Substitutions in an antibody Fv against proteic killer suppression protein

The target is proteic killer suppression protein from Bacteroidota: MNIEFENAALEELYTNGATQDHQYKRLPKDIIKRYIKVVNYIKGVRRLEDLFLIKSLHYEKKKGDLNGVDAVWINDQYRLFFYSSPDETGIIVNALLFEISKHYE

The starting Fv, numbered sequentially along each chain, is: VH: EVQLVESGGGLVKPGGSLRLSCAASGFNIDGDHVHWVRQTPEKRLEWVATITPLGDAKYFPDSVKGRFTISRDNAKNSLYLQMNSLRAEDTAVYYCARRNVRGQKPPDYKDYVWGQGTTVTVSS VL: DIVMTQTPLSLSVTPGQPASISCKSSQRLGSTDSKSFLNWYLQKPGQSPQLLIYYASNRLSGVPDRFSGSGSGTDFTLKISRVEAEDVGVYYCMQSYNSVKTFGGGTKVEIK

In silico complex, binder last:
């Protein structure tokens, strides 16, 4: 999928393994490594539905209060949230990463 | 129609408190980026508070950190700004603003709506 | 905080002539190979600010094609190819690069 970052902190975490932004500067190093691996898995699939084939991601489209945001696991405690969108062919190939958050389910 | 309406502005003495409200209609604020921006009498725009789409994190500039808090009531589809220990420099028009970055392509004006603003005057 | 510097502070333009507004940031708003987290807003007289350009160069749907944004790194430009009466107002750049957002000081555009 095509990866976009909603904010620079997520991009810096992916490209540099660290960020000075207050949102994630204290994120544990093992979580950052897992985040990079998860982003590479998402980048490696052709379309959104293919994420279901990667069991370790636990991909879901959230319902209820979050109304259709996409989520994957980083680990048991941390989730990566993104928005998905189609290209001009109507196939959902774009992922806009917006937040790393602790699990609240 | 997508709309944001601010309320709760007024005249207050330094050290006082106000609570601003932002009522959203035509969209659900849950899962959206919604924040507070103020415009000073000099027409400078200053971002003053953000709550993340998940509600997990809140961000403030140093000028208001510790004095302002932001909250969201999804059942009322409303955003709040609690302002404490107000100072003369907090005098501004306060806007709430939507930044809907969801997978809509291309985005349009409904994704980046601002309210009409509410005026806060802090007079010594 | 990322400091955003706009020039000029004001601009008086004959209708149908071009206008150009500069925005400079105190640090890079993106990598060379990715989008720049730079936005352009217009506040028309008596109105709230409205987004024109996101990611430095992308027009919001419904924004006329006479508006164009360009630049990367720390240097950004908004151009209006032919200024119309409805383009009067104050233009602001804004960085969304980090969690603390900052605006430029604004550029007032007038018709002479």
């Amino acid at each position: 999928m095509n990866i976009e970052f909603e904010n620079a902190a997520l991009e810096e975490l992916y490209t540099n393994g660290a960020t000075q932004d207050h949102q994630y500067k204290r994120l544990p190093k093992d979580i950052i490594k897992r985040y990079i691996k998860v982003v590479n898995y998402i980048k490696g699939v052709r379309r959104l539905e293919d994420l279901f084939l990667i069991k370790s991601l636990h991909y879901e489209k959230k319902k209820g209060d979050l109304n259709g945001v996409d989520a994957v696991w980083i680990n048991d405690q941390y989730r990566l949230f993104f928005y998905s969108s189609p290209d001009e062919t109507g196939i959902i190939v774009n992922a806009l990463l917006f937040e790393i958050s602790k699990h609240y389910e | 129609e997508v709309q944001l309406v601010e309320s709760g502005g007024g005249l207050v003495k330094p050290g006082g408190s106000l609570r601003l409200s932002c009522a959203a209609s035509g969209f659900n604020i849950d899962g959206d980026h919604v924040h507070w921006v103020r415009q000073t009498p000099e027409k400078r725009l200053e971002w003053v508070a953000t709550i993340t789409p998940l509600g997990d994190a809140k961000y403030f500039p140093d000028s208001v950190k510790g004095r302002f808090t932001i909250s969201r009531d999804n059942a009322k589809n409303s955003l709040y700004l609690q302002m404490n220990s107000l100072r003369a420099e907090d005098t501004a028009v306060y806007y709430c603003a939507r930044r809907n970055v969801r997978g809509q392509k291309p985005p349009d004006y409904k994704d980046y709506v601002w309210g009409q603003g509410t005026t806060v005057t802090v007079s010594s | 905080d990322i400091v955003m510097t706009q020039t000029p502070l004001s601009l008086s333009v004959t209708p149908g002539q071009p206008a150009s507004i500069s925005c400079k940031s105190s640090q890079r708003l993106g990598s060379t190979d990715s989008k720049s987290f730079l936005n352009w807003y217009l506040q028309k007289p008596g109105q709230s600010p409205q987004l024109l350009i996101y990611y430095a160069s992308n027009r919001l749907s419904g924004v006329p094609d006479r508006f164009s944004g360009s630049g990367s790194g720390t240097d950004f430009t908004l151009k209006i190819s032919r200024v119309e009466a409805e383009d009067v107002g104050v233009y602001y750049c804004m960085q969304s690069y980090n969690s603390v957002k900052t605006f430029g000081g604004g550029t007032k555009v007038e018709i002479k």

All structures and binding effects here are computed estimates that only experiments could confirm.

Mutant 1. The heavy chain takes threonine in place of Lys58, which has no steady contact, and histidine in place of Val101, which rests against target Tyr83 and Leu96. Predicted binding is improved, and this becomes the current lead. The heavy-chain Thr58 backbone hydrogen-bonds to target His22, and heavy-chain His33 and Tyr59 gain bonds to target Glu6 and Asp21. The new histidine only grazes target Leu96, so the benefit may come from these surrounding bonds.

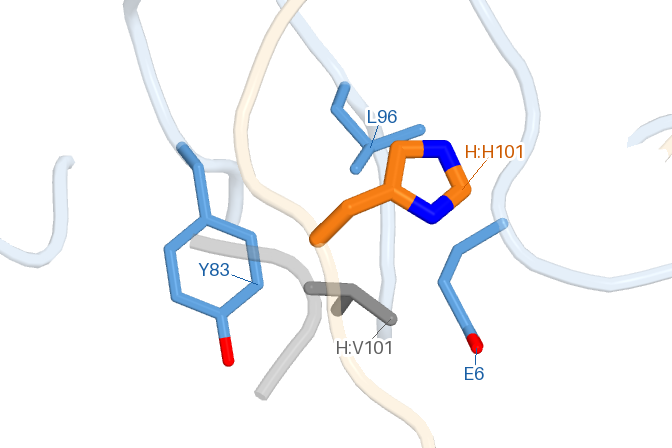
Histidine (orange) in place of heavy-chain Val101 (gray), with target Glu6, Tyr83 and Leu96 (blue). Here and below, any dashes link polar atoms that lie close in one sampled model; a bond that most other predictions lack is treated as absent in the text.

Mutant 2. Arginine in place of heavy-chain Tyr59 accompanies alanine in place of heavy-chain Arg102. The tyrosine hydrogen-bonds to target Asp21 and Gln23, while the original arginine lies against target Tyr83. The predicted effect is strongly negative. No reliable complex emerges, so lost packing at these sites is only a possible explanation.

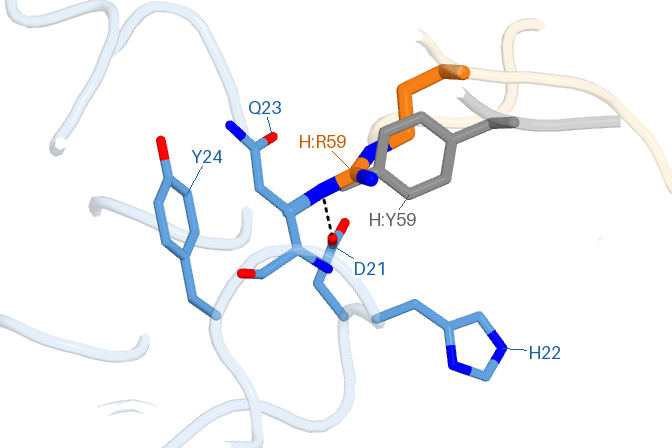
Arginine in place of heavy-chain Tyr59, with target Asp21, His22 and Gln23.

Mutant 3. The heavy chain receives valine in place of His33, which hydrogen-bonds to target Glu6, and methionine in place of Leu54, which sits among target Leu66, Phe81, Phe98 and Glu99. The pair is expected to hurt greatly. The binding orientation is uncertain, although valine's inability to form a side-chain hydrogen bond may contribute.

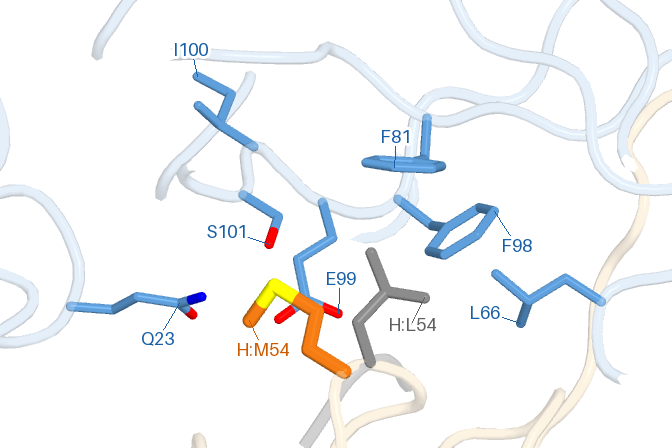
Methionine in place of heavy-chain Leu54, overlaid on the earlier pose, with target Leu66, Phe81 and Phe98.

Mutant 4. Histidine in place of heavy-chain Asp56 joins glycine in place of light-chain Tyr55. The aspartate hydrogen-bonds to target Ser101 near the like-charged Glu99, and the tyrosine brushes target Phe5. Predicted binding is reduced. Histidine keeps the serine bond, but heavy-chain bonds to target Glu6 and His22 disappear, perhaps outweighing any relief of repulsion.

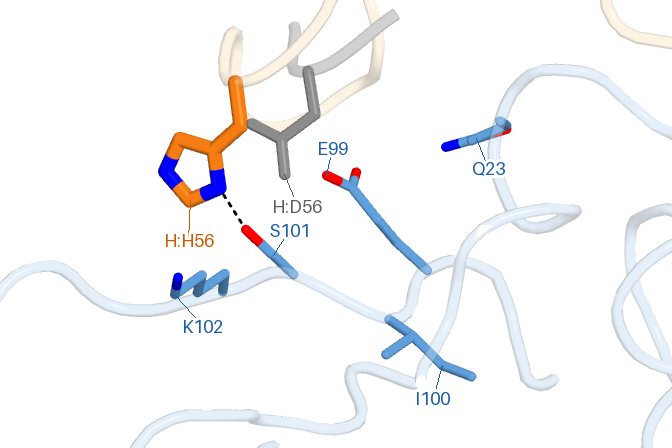
Histidine in place of heavy-chain Asp56, with target Glu99 and Ser101.

Mutant 5. This mutant has methionine in place of heavy-chain Arg102, which contacts target Tyr83, and asparagine in place of light-chain Phe37, which contacts target Asn7. Predicted binding is sharply reduced. Methionine still meets target Tyr83 and asparagine bonds to the target Glu6 backbone, but the Fv shifts and heavy-chain His33 loses that glutamate. The rearrangement probably costs more than the new contacts return.

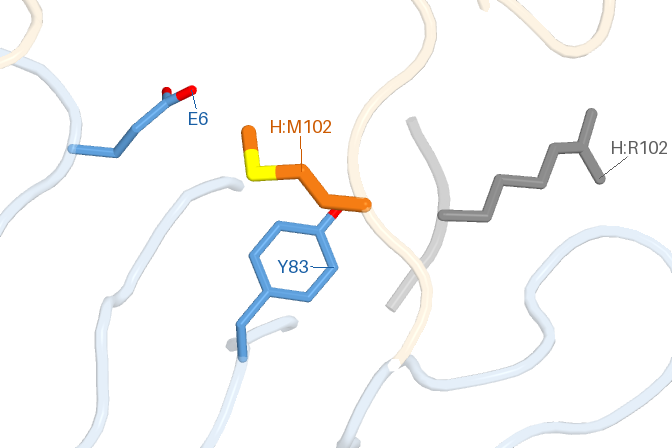
Methionine in place of heavy-chain Arg102, with the old binder overlaid on the new pose beside target Glu6 and Tyr83.

Mutant 6. Glutamate in place of heavy-chain Asp30 comes with histidine in place of light-chain Tyr97. The aspartate touches target Leu66 near Asp65, while the tyrosine touches target Ala8 and hydrogen-bonds to Glu12. These substitutions are expected to hurt substantially. Histidine retains both partners, but glutamate finds no lasting contact. Lost heavy-chain bonds to target Glu99 and His22 may add to the cost.

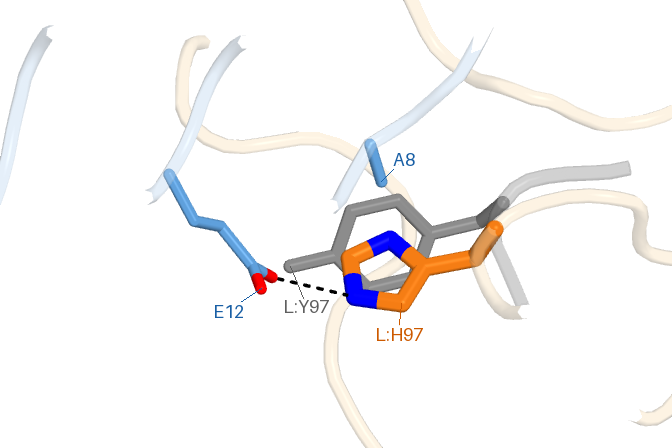
Histidine in place of light-chain Tyr97, with target Ala8 and Glu12.

Mutant 7. The light chain takes valine in place of Ser31, which skims target Glu11, and arginine in place of Lys35, which forms a salt bridge with target Glu4. Predicted binding is greatly improved, and both enter the current lead. Arginine preserves the bridge, while valine settles against target Ala8, Glu11, Glu12 and Thr15. Even an acidic helix offers nonpolar side-chain carbons, and covering them plausibly helps, though neither substitution is tested alone.

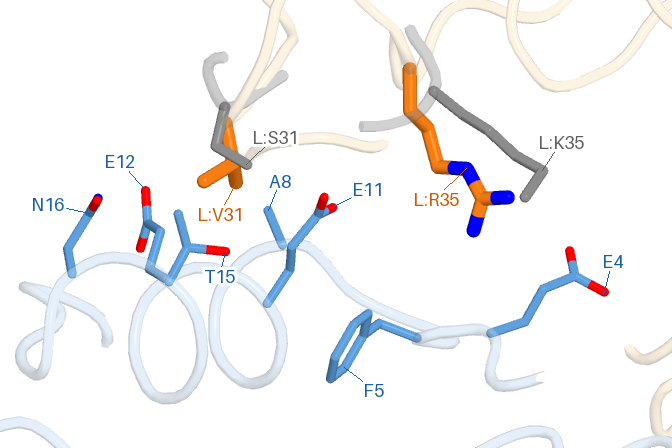
Valine and arginine in place of light-chain Ser31 and Lys35, with target Glu4, Ala8, Glu11, Glu12 and Thr15.

Mutant 8. The heavy chain carries isoleucine in place of Leu54, which occupies the hydrophobic patch around target Phe81, and valine in place of Arg102, which leans on target Tyr83. The predicted effect is negative. Isoleucine keeps the patch contacts, but valine has no stable partner, and hydrogen bonds to target Tyr83 and Ser101 vanish elsewhere. These losses may explain the decline.

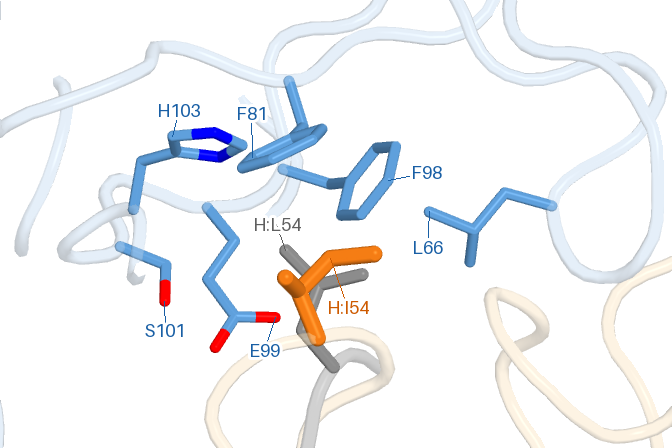
Isoleucine in place of heavy-chain Leu54, with target Leu66, Phe81 and Phe98.

Mutant 9. The light chain receives tryptophan in place of Phe37, which covers target Asn7 and Ala8, and lysine in place of Ser99, which hydrogen-bonds to target Asp21. The pair is expected to help and joins the current lead. Tryptophan spans target Phe5 through Ala8 and hydrogen-bonds to Glu11. Lysine forms a salt bridge with target Asp21 and a hydrogen bond with Gln23. Broader packing and complementary charge apparently outweigh the loss of the light-chain Arg35 salt bridge.

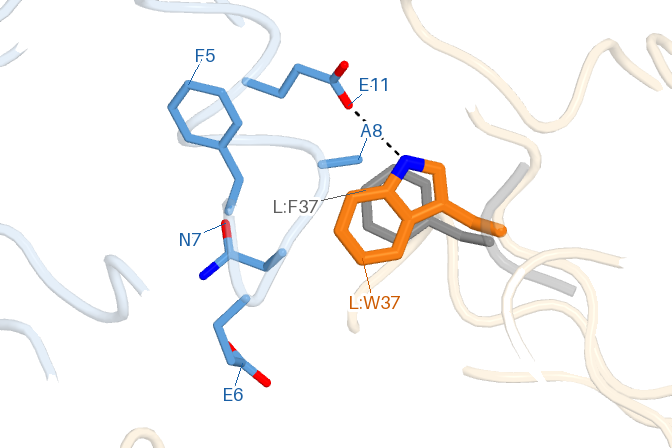
Tryptophan in place of light-chain Phe37, with target Phe5 through Ala8 and Glu11.

Mutant 10. The light chain has arginine in place of Val31, which lies on the target helix, and lysine in place of Tyr55, which now touches and hydrogen-bonds to target Glu4. Predicted binding is much reduced. Arginine pairs with target Glu12, and lysine bonds to the target Phe5 backbone. These polar contacts seem a poor exchange for the original packing.

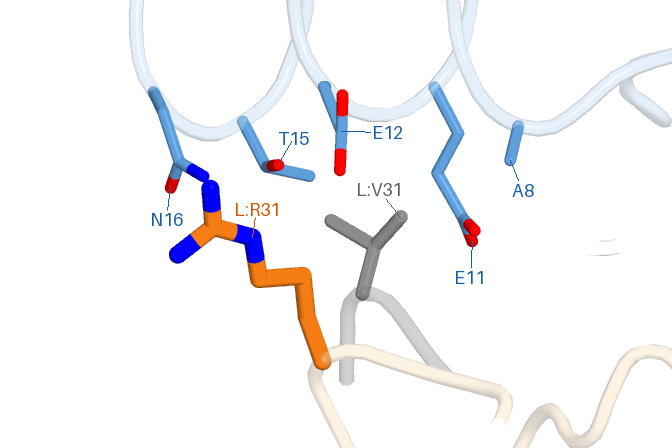
Arginine in place of light-chain Val31, with target Glu11, Glu12 and Thr15.

Mutant 11. Valine in place of heavy-chain Gln104 accompanies asparagine in place of light-chain Lys99. The glutamine grazes target Ser85 and Pro86, and the lysine engages target Asn7, Asp21 and Gln23. The combination is expected to hurt. Both new residues make only glancing contact, and the missing salt bridge to target Asp21 is a likely contributor.

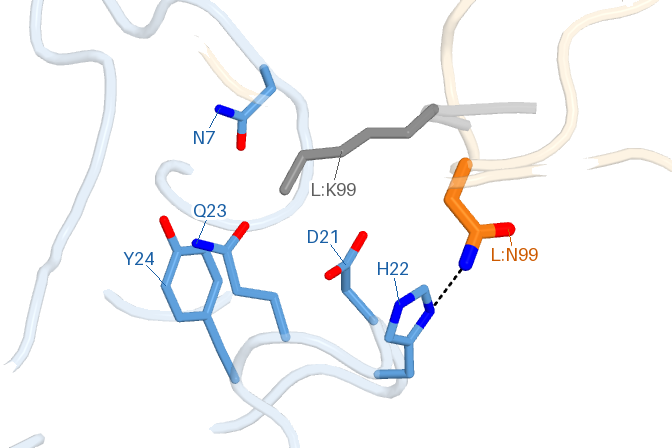
Asparagine in place of light-chain Lys99, with target Asn7, Asp21 and Gln23.

Mutant 12. This mutant has glutamine in place of heavy-chain Asp56, which bonds to target Ser101, and aspartate in place of light-chain Trp37, which covers target Phe5 through Ala8. The predicted effect is severely negative. The complex cannot be modelled with confidence, but trading a broad ring for a negative charge near target Glu6 and Glu11 is plausibly costly.

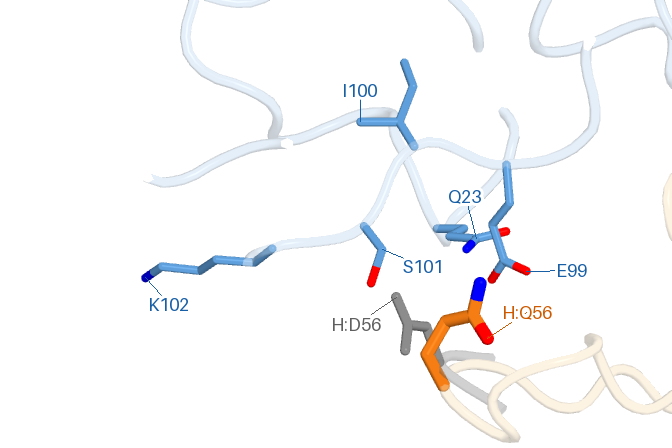
Glutamine in place of heavy-chain Asp56, overlaid on the earlier pose, with target Glu99 and Ser101.

Mutant 13. Histidine in place of heavy-chain Leu54 joins lysine in place of light-chain Tyr55. The leucine fills the hydrophobic patch and bonds through its backbone to target Glu99, while the tyrosine holds target Glu4. Predicted binding is greatly reduced. Histidine stays on the patch without the backbone bond, and lysine forms a salt bridge with target Glu4. Burying a polar ring may be unfavorable, and heavy-chain His33 also loses its hold on target Tyr83.

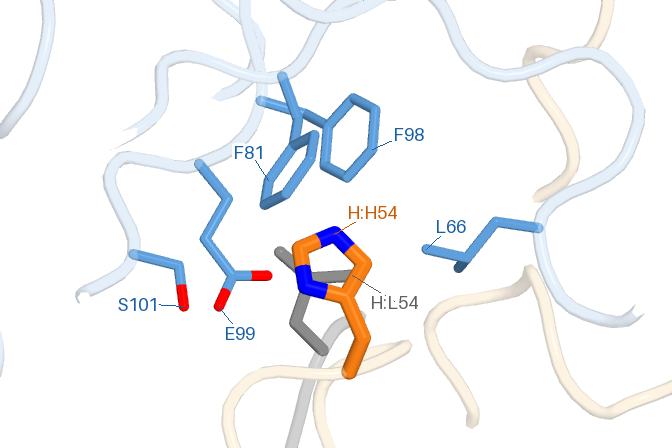
Histidine in place of heavy-chain Leu54, with target Leu66, Phe81, Phe98 and Glu99.

Mutant 14. Phenylalanine in place of heavy-chain Arg102 comes with leucine in place of light-chain Lys99. The arginine contacts target Tyr83 and bonds to the Gly68 backbone, and the lysine pairs with target Asp21. Together they are expected to hurt badly. No dependable structure results, but neither new side chain can supply the former polar bonds, which may matter.

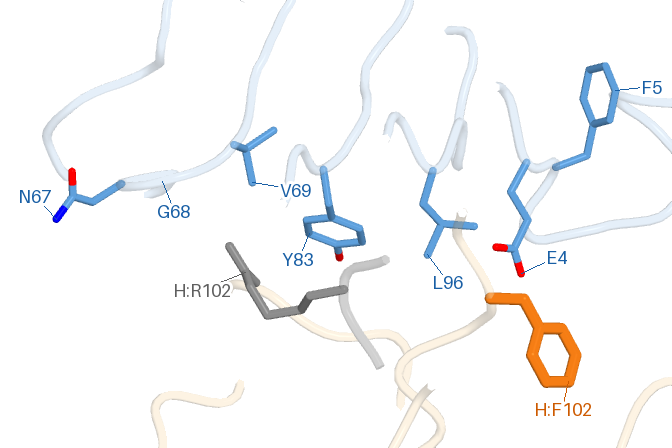
Phenylalanine in place of heavy-chain Arg102, overlaid on the earlier pose, with target Gly68 and Tyr83.

Mutant 15. This mutant carries leucine in place of heavy-chain Ala57, which touches target Gln23, and phenylalanine in place of light-chain Tyr55, which bonds to target Glu4. The predicted effect is strongly negative. Leucine keeps its partner, whereas phenylalanine loses steady contact. This suggests a role for the tyrosine hydroxyl, although leucine's added bulk could also be responsible.

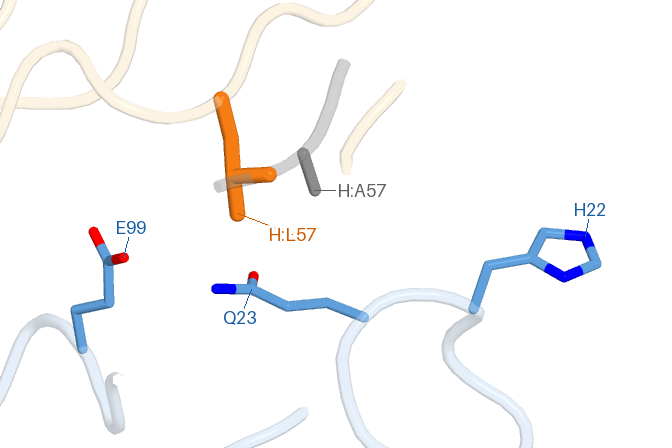
Leucine in place of heavy-chain Ala57, with target His22, Gln23 and Glu99.

The best design overall is mutant 9, whose predicted binding is greatly improved over the start. It carries heavy-chain Thr58 and His101 and light-chain Val31, Arg35, Trp37 and Lys99: VH: EVQLVESGGGLVKPGGSLRLSCAASGFNIDGDHVHWVRQTPEKRLEWVATITPLGDATYFPDSVKGRFTISRDNAKNSLYLQMNSLRAEDTAVYYCARRNHRGQKPPDYKDYVWGQGTTVTVSS VL: DIVMTQTPLSLSVTPGQPASISCKSSQRLGVTDSRSWLNWYLQKPGQSPQLLIYYASNRLSGVPDRFSGSGSGTDFTLKISRVEAEDVGVYYCMQSYNKVKTFGGGTKVEIK

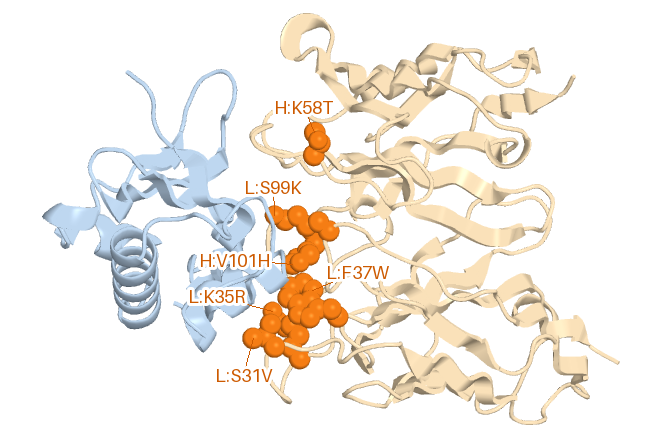
The final complex, with the target pale blue, the binder pale orange and the substituted side chains as orange spheres.

The predictions favor a light chain that packs closely against the target's acidic surface while supplying well-placed polar groups. That means a small hydrophobic Val31 on the helix, a broad aromatic Trp37 across target Phe5 through Ala8, hydrogen-bonding Tyr55 and Tyr97 at target Glu4 and Glu12, and a positive light-chain Lys99 at target Asp21. In the heavy chain, they favor aliphatic Leu54 on the hydrophobic patch, polar His33 and long Arg102 around target Tyr83, and hydrogen bonds from heavy-chain Asp56 and Tyr59 to target Ser101 and Asp21. Because the substitutions come in pairs, each preference remains an inference. The predictions disfavor small polar residues at light-chain position 37, removing the charge at light-chain position 99, and giving up close packing merely to add a salt bridge.